A binder at this site has to cover a surface where oily side chains, charged groups and bare backbone lie side by side, and every polar group it takes away from water needs a new partner. The surface belongs to the phage NinH protein from Providencia, and the binder is a 116-residue nanobody.

Target sequence: MQAEITTIPELLIKHYGNMTAVARELGVYRATVRRFARDLNGSEHLVSRGQLFTMCRQRGTSGNKL

Starting nanobody: EVQLVESGGGLVQPGRSLTLSCAASGFTISDYLMGWYRQAPGKQRELVAAIRSGATFDLDSVKGRFTISRDNAKNSIYLQMNSLRPEDTALYYCAAIKSLLRLDYWGQGTQVTVSS

This is the structural model for those sequences.
Amino acid sequence: MQAEITTIPELLIKHYGNMTAVARELGVYRATVRRFARDLNGSEHLVSRGQLFTMCRQRGTSGNKL
Amino acid sequence: EVQLVESGGGLVQPGRSLTLSCAASGFTISDYLMGWYRQAPGKQRELVAAIRSGATFDLDSVKGRFTISRDNAKNSIYLQMNSLRPEDTALYYCAAIKSLLRLDYWGQGTQVTVSS
């Protein structure tokens, strides 16, 4: 059995842009889906087997300048 | 031929540490999202940690205890496991994903057993 890695943008495509459907699938708030809706490369999040993984960094805003 | 070879597993007491290693051949790991998965008996395989350029991603239950790292010169990734608990007992696999839609390569796994 092989694990699959996907992203919130890919899930939004699968659900025809329905943020509520993606939020329900992942068990997260719709606002969380919106937060990652443009993270096309999965640089700040990943989804594996219906579970959301977010990037682990010390400072949220200062990491954007790396 | 592509290979991922895990090592470093073993039997350890709770509270101890282990370092898992995964040596890759046949491809360059810097081009991939590299990850550690684990599968315990009777459970589904789960992603434990992943690493790509500039970012790491950790399973909530192991945050602060496990650290994934990468050495591009040795074409290898590592999993430092601290404060091990019996629930960490599993077969640990190394994996490489170039496409988010596909898992490209898997290793055979290394067993970690945490028991008194």

Residues are numbered sequentially along each chain, not by an antibody scheme; CDR1 to CDR3 are the nanobody's variable loops. All structures and binding effects here are computed, not measured in a laboratory.

## Candidate 1: Ala50Val

Problem: Does Ala50Val, in CDR2, help or harm binding?

Solution: Neither, really, according to the prediction. Alanine only grazes target Leu46, while the larger valine packs against it. The pose shifts, adding hydrogen bonds from binder Tyr37 and Lys63 to target Glu4 and Thr54. However, binder Leu33 leaves target Leu46, and binder Arg45 nears the similarly charged target Arg49. These effects may cancel. Ala50 stays.

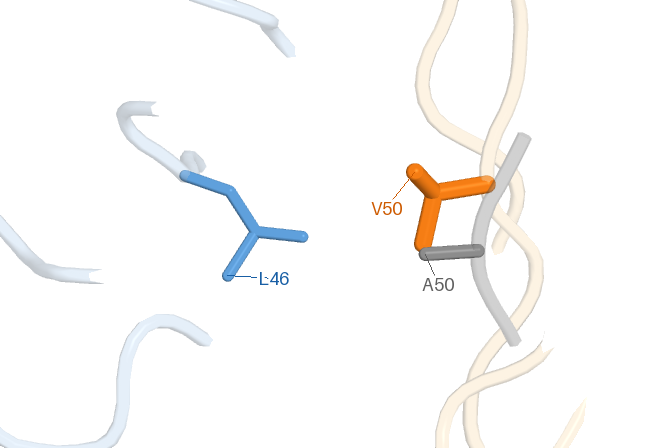
Ala50Val beside target Leu46, with the old side chain gray, the new one orange and the target's residues blue. Here and below, any dashes link polar atoms that lie close in one sampled model; some don't hold up in repeat predictions, and the text doesn't count them.

## Candidate 2: Leu33Glu

Problem: Is the CDR1 variant Leu33Glu a tighter or looser binder than the best design so far?

Solution: Looser, as modelled. Leucine rests against target Leu46, whereas the glutamate variant cannot be placed reliably on the target. A charge next to that oily side chain would probably lose water without compensation. Leu33 stays.

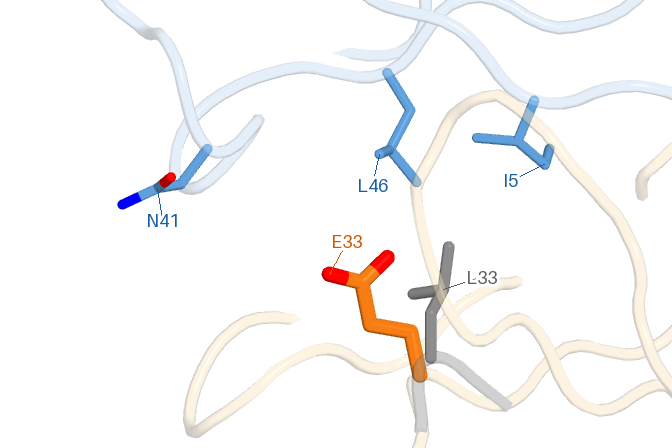
Leu33Glu laid onto the earlier pose, with target Ile5, Asn41 and Leu46.

## Candidate 3: Leu103Met

Problem: How does predicted affinity change with Leu103Met, in CDR3?

Solution: Predicted affinity holds about steady. Leucine only brushes target Gln2 and Ala3, and methionine makes no lasting contact, so there seems to be little to lose. Leu103 is retained.

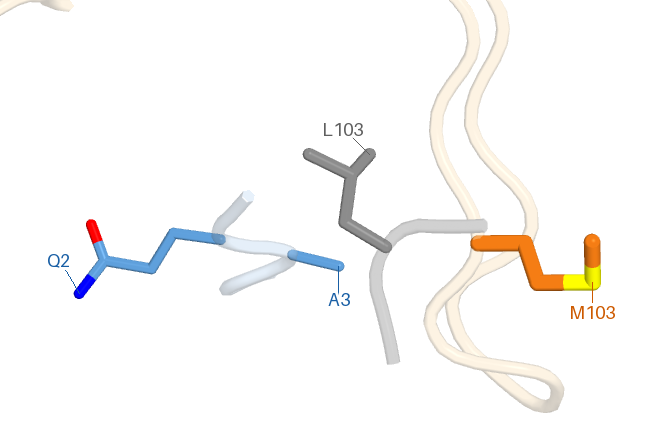
Leu103Met with target Gln2 and Ala3.

## Candidate 4: Leu59Ile

Problem: How does Leu59Ile, in CDR2, affect the favorability of binding?

Solution: Computed favorability is essentially unaffected. Both isomers lay a hydrocarbon surface against target Phe53. New hydrogen bonds elsewhere, to target Glu4, Ile5 and Arg49, bring no evident benefit. Leu59 stays.

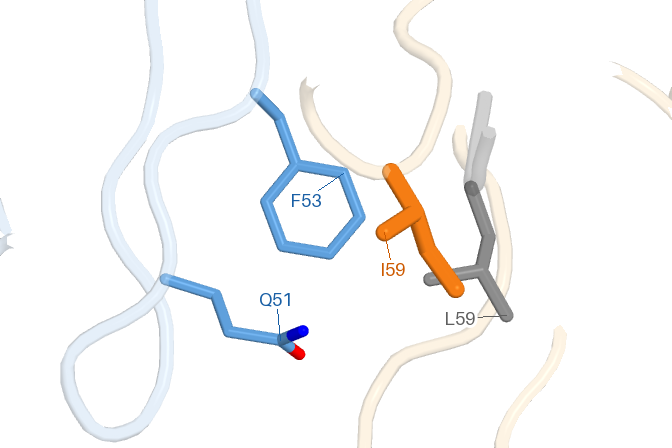
Leu59Ile with target Gln51 and Phe53.

## Candidate 5: Phe57Lys

Problem: Is Phe57Lys, in CDR2, at least as good as the best design so far?

Solution: No, its predicted binding falls short. The phenylalanine ring lies against target Glu44, His45, Leu46, Phe53, Thr54 and Met55. With lysine, no dependable pose emerges. Although Glu44 offers an opposite charge, a thin, flexible chain probably cannot replace the ring's broad face. Phe57 stays.

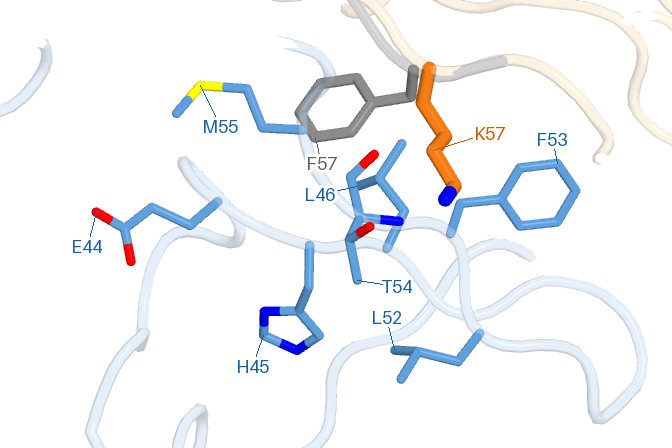
Phe57Lys laid onto the earlier pose, with target residues including Glu44, Leu46 and Phe53.

## Candidate 6: Ala50Trp

Problem: Does Ala50Trp give the target a stronger partner?

Solution: No, a weaker one is predicted. Alanine sits at the edge of contact with target Leu46, and tryptophan leaves the binding arrangement uncertain. Since valine is tolerated here, the likely trouble is the bulk of the double ring. Ala50 is retained.

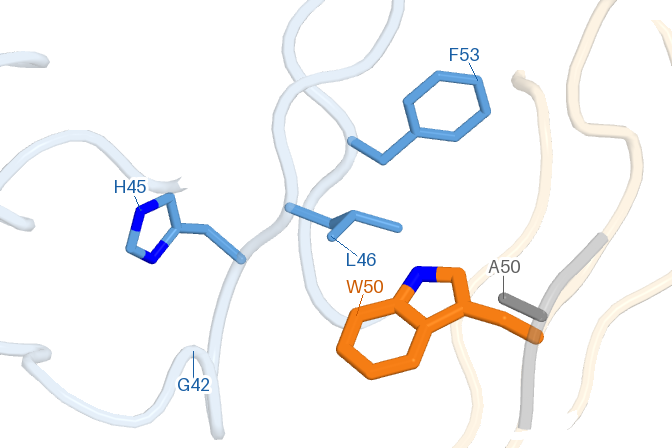
Ala50Trp with target Gly42, His45, Leu46 and Phe53.

## Candidate 7: Phe57Asn

Problem: Does Phe57Asn help or harm binding?

Solution: It harms predicted binding. Phenylalanine spans the target patch around Leu46 and Phe53, while the asparagine variant finds no convincing position. A short polar amide presumably covers too little of this partly oily surface. Phe57 stays.

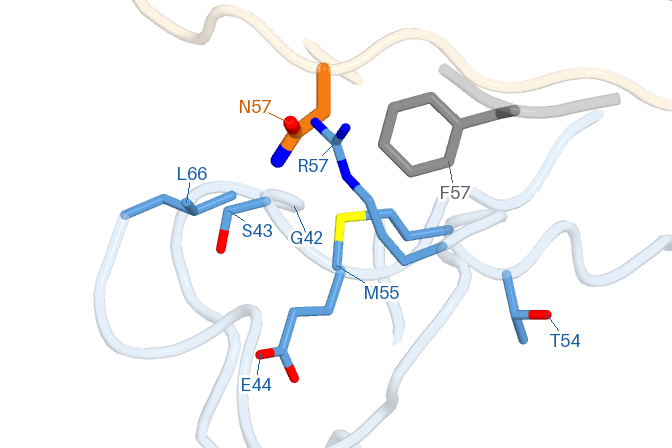
Phe57Asn laid onto the earlier pose, with target residues including Glu44, Thr54 and Met55.

## Candidate 8: Ala55Gly

Problem: Does Ala55Gly, in CDR2, make a tighter or looser binder?

Solution: Tighter, by prediction. Alanine packs against target Met55, whereas glycine only skims Met55 and Cys56, and binder Arg52 now leans on the methionine. Removing the methyl group may let the loop settle more comfortably, since glycine allows backbone angles that other residues resist. Gly55 is carried forward.

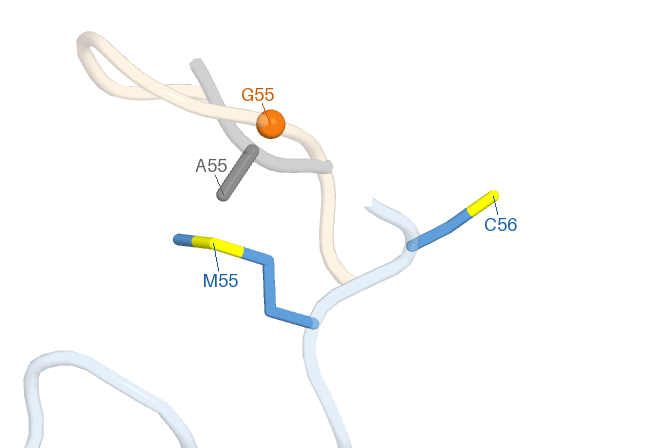
Ala55Gly with target Met55 and Cys56, the old binder laid onto the new pose.

## Candidate 9: Leu101Tyr

Problem: What happens to predicted affinity with Leu101Tyr, in CDR3?

Solution: Predicted affinity stays about level. Leucine touches target Thr6; tyrosine instead packs against target Glu10 and hydrogen-bonds to it. Binder Arg45 and Leu103 also meet target Glu4. The new hydrogen bond may do little more than replace bonds to water. Leu101 stays.

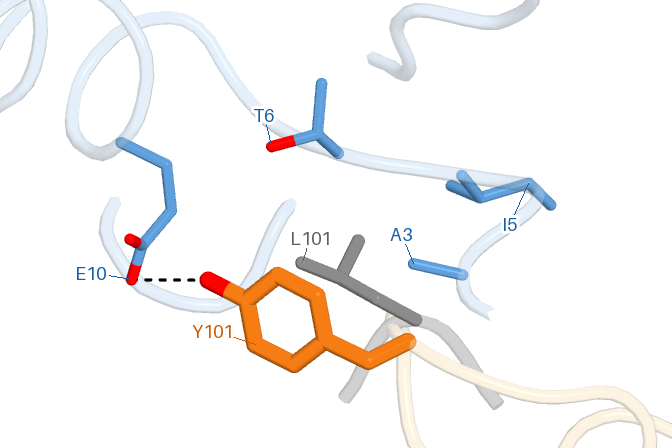
Leu101Tyr with target Ala3, Ile5, Thr6 and Glu10.

## Candidate 10: Thr56Ala

Problem: How is the favorability of binding affected by Thr56Ala, in CDR2?

Solution: It goes down in the model. The backbone hydrogen bond to target Cys56 survives, but neighboring binder Phe57 loses contact with target Glu44. Threonine may help hold the loop in a shape that seats the ring. Thr56 is retained.

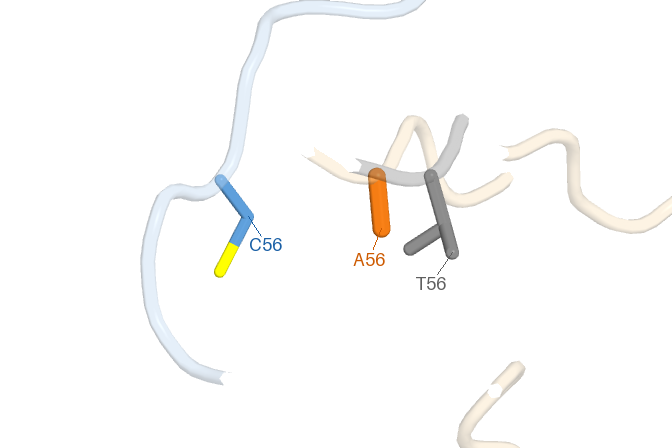
Thr56Ala with target Cys56.

## Candidate 11: Thr56Ile

Problem: Does Thr56Ile clear the bar set by the best design so far?

Solution: No, it is expected to bind less well. Isoleucine keeps the backbone bond to target Cys56 and adds packing against target Gln58. Yet binder Arg52 loses target Met55, and binder Phe57 again loses target Glu44. Isoleucine branches as threonine does, so threonine's hydroxyl or its exact size may be what matters. Thr56 stays.

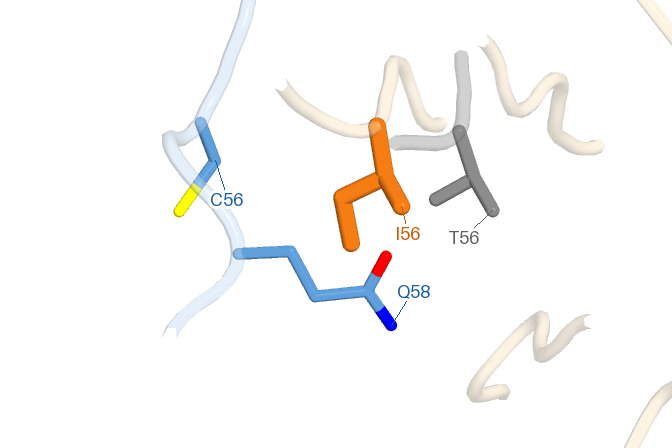
Thr56Ile with target Cys56 and Gln58.

## Candidate 12: Gly55Met

Problem: Does Gly55Met make the nanobody a stronger partner?

Solution: No, a weaker one, as computed. Where glycine makes only glancing contact, the new side chain packs against target Met55, and binder Thr56 gains a hydrogen bond to the backbone of target Cys56. Binder Arg52, however, loses its contact with target Met55. Glycine outdoes both alanine and methionine, suggesting that backbone freedom or space matters more here than direct packing. Gly55 stays.

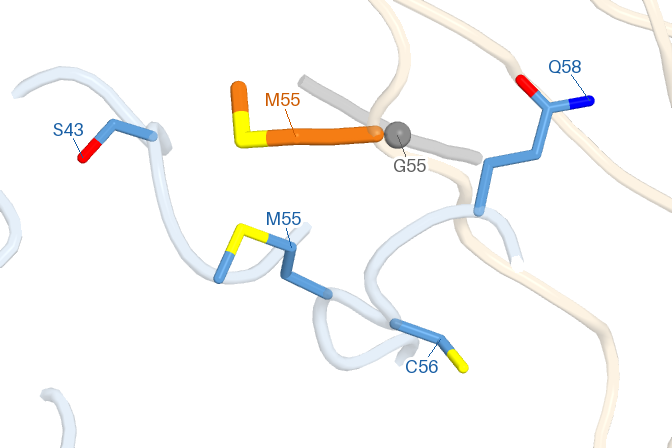
Binder Gly55Met with target Ser43, Met55, Cys56 and Gln58.

## Candidate 13: Phe57Val

Problem: Is Phe57Val a help or a harm to binding?

Solution: It harms predicted binding greatly. The ring's broad contact, from target Glu44 to Met55, gives way to a complex with no trustworthy pose. Valine is oily but probably too short to span the patch. Phe57 is retained.

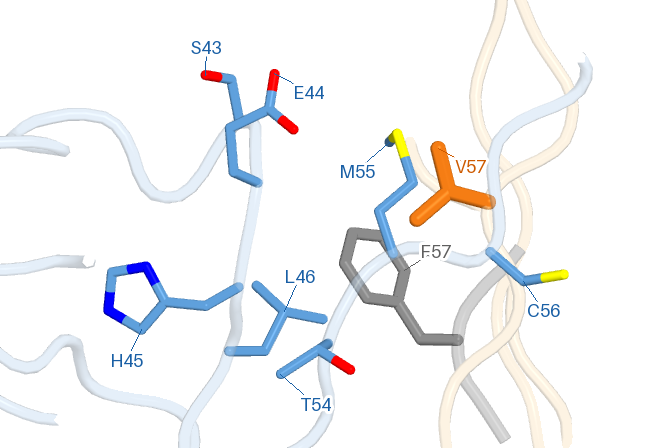
Phe57Val laid onto the earlier pose, with target residues including Glu44, His45, Leu46 and Met55.

## Candidate 14: Phe57Ile

Problem: Is the Phe57Ile variant tighter or looser than the best design so far?

Solution: Far looser, the model predicts. Isoleucine is a carbon larger than valine, yet it too yields no reliable arrangement. The target surface around His45, Leu46 and Phe53 appears to need the reach and flatness of a ring as well as its hydrophobicity. Phe57 stays.

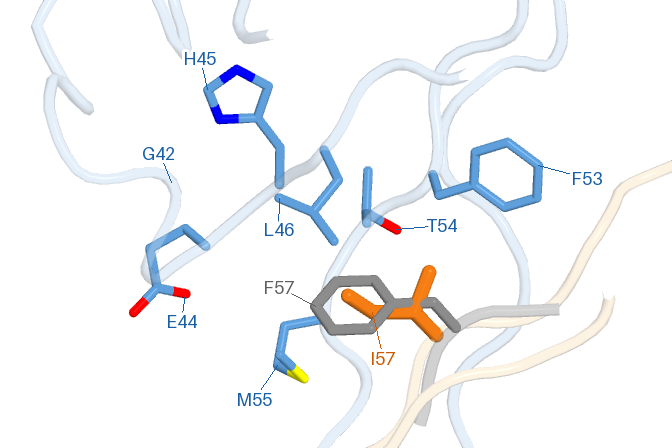
Phe57Ile with target residues including His45, Leu46, Phe53 and Met55.

## Candidate 15: Ser99Arg

Problem: How does predicted affinity respond to Ser99Arg, in CDR3?

Solution: Predicted affinity rises sharply. Serine has no persistent target contact, while arginine packs against target Ile5 and forms a salt bridge with Glu10 on a target helix. Its long stem and positive tip plausibly suit an oily residue lying beside an acidic one. Binder Ile97 and Trp106 also gain packing against target Ala3, whose backbone now hydrogen-bonds to binder Asp104. Arg99 is carried forward with Gly55.

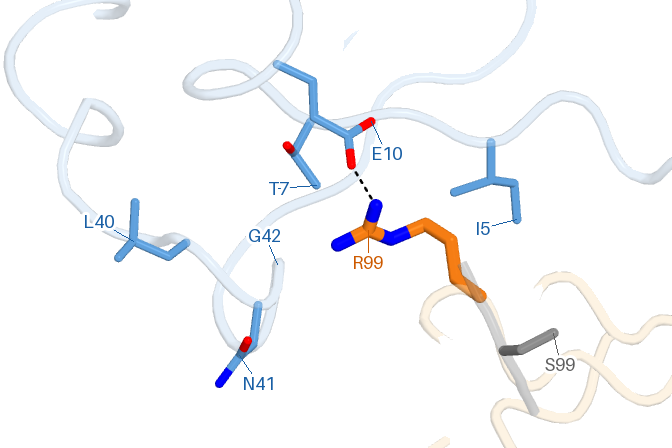
Ser99Arg with target residues including Ile5, Thr7 and Glu10.

## Candidate 16: Arg52Val

Problem: What does Arg52Val, in CDR2, do to the favorability of binding?

Solution: Computed favorability goes up. Arginine lies against target Met55, which valine scarcely reaches. Binder Arg45 gains a backbone hydrogen bond to target Arg49, while binder Leu33 and Trp106 lose contact with target Leu46 and Met1, respectively. These contacts do not readily explain the gain. Val52 is carried forward with Gly55 and Arg99.

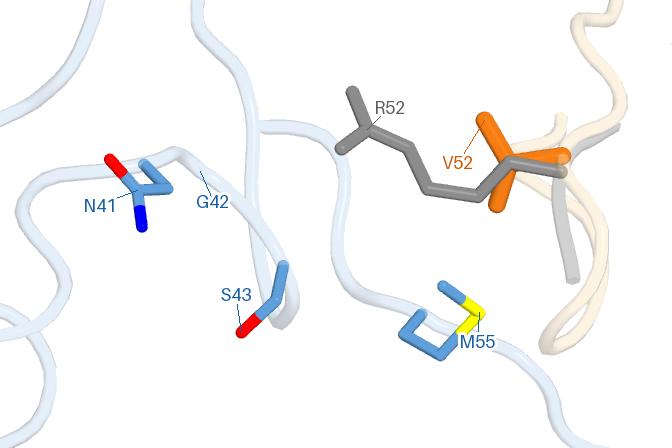
Arg52Val with target Asn41, Gly42, Ser43 and Met55.

## Candidate 17: Phe57Ser

Problem: Does Phe57Ser at least match the best design so far?

Solution: No, its predicted binding falls far short. Phenylalanine still covers the patch around target Leu46 and Phe53, and the serine variant has no well-defined pose. A small hydroxyl side chain presumably supplies neither the area nor the oily character of the ring. Phe57 stays.

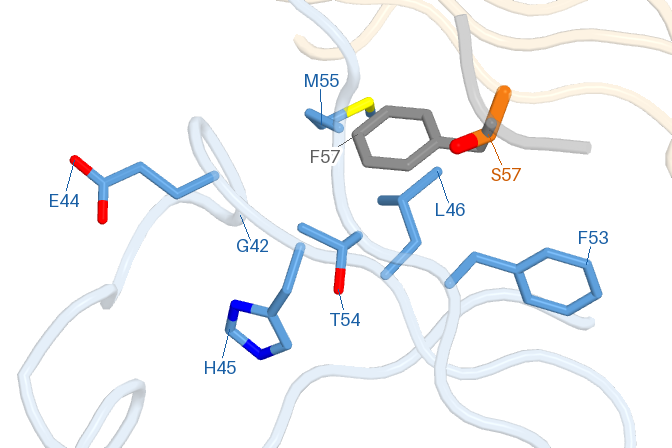
Phe57Ser with target residues including Glu44, Leu46, Phe53 and Met55.

## What the target wants

The best design overall is candidate 16, which carries Arg52Val, Ala55Gly and Ser99Arg. It is predicted to bind far better than the starting nanobody, and its interface is modelled with confidence.

Final nanobody: EVQLVESGGGLVQPGRSLTLSCAASGFTISDYLMGWYRQAPGKQRELVAAIVSGGTFDLDSVKGRFTISRDNAKNSIYLQMNSLRPEDTALYYCAAIKRLLRLDYWGQGTQVTVSS

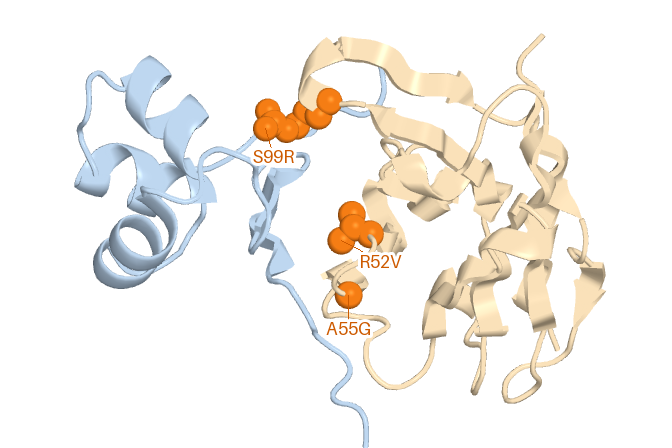
The final complex, with the target pale blue, the binder pale orange and the side chains that differ from the start as orange spheres.

In CDR2, the predictions favor phenylalanine at binder position 57, spread across target Glu44 to Leu46 and Phe53 to Met55. Beside it they favor threonine at 56, whose backbone pairs with target Cys56, glycine at 55, and valine over arginine at 52. In CDR3 they favor arginine at 99, which reaches both target Ile5 and Glu10.

Other contacts surround these. Binder Leu47 and Leu59 cover target Phe53, with isoleucine serving about equally at 59, and binder Leu33 now meets target Ile5. Binder Tyr37, Ile97, Asp104 and Trp106 hold the target's N-terminal residues, while binder Gln44 and Arg45 hydrogen-bond to target Arg49. Most of these positions are not varied, so their preferences remain open.

The predictions argue against charged, small polar or branched aliphatic replacements for binder Phe57, and against glutamate at 33, tryptophan at 50, methionine at 55, and alanine or isoleucine at 56. They also show that an added contact does not guarantee better predicted binding, so each substitution is best judged together with what its neighbors gain or lose.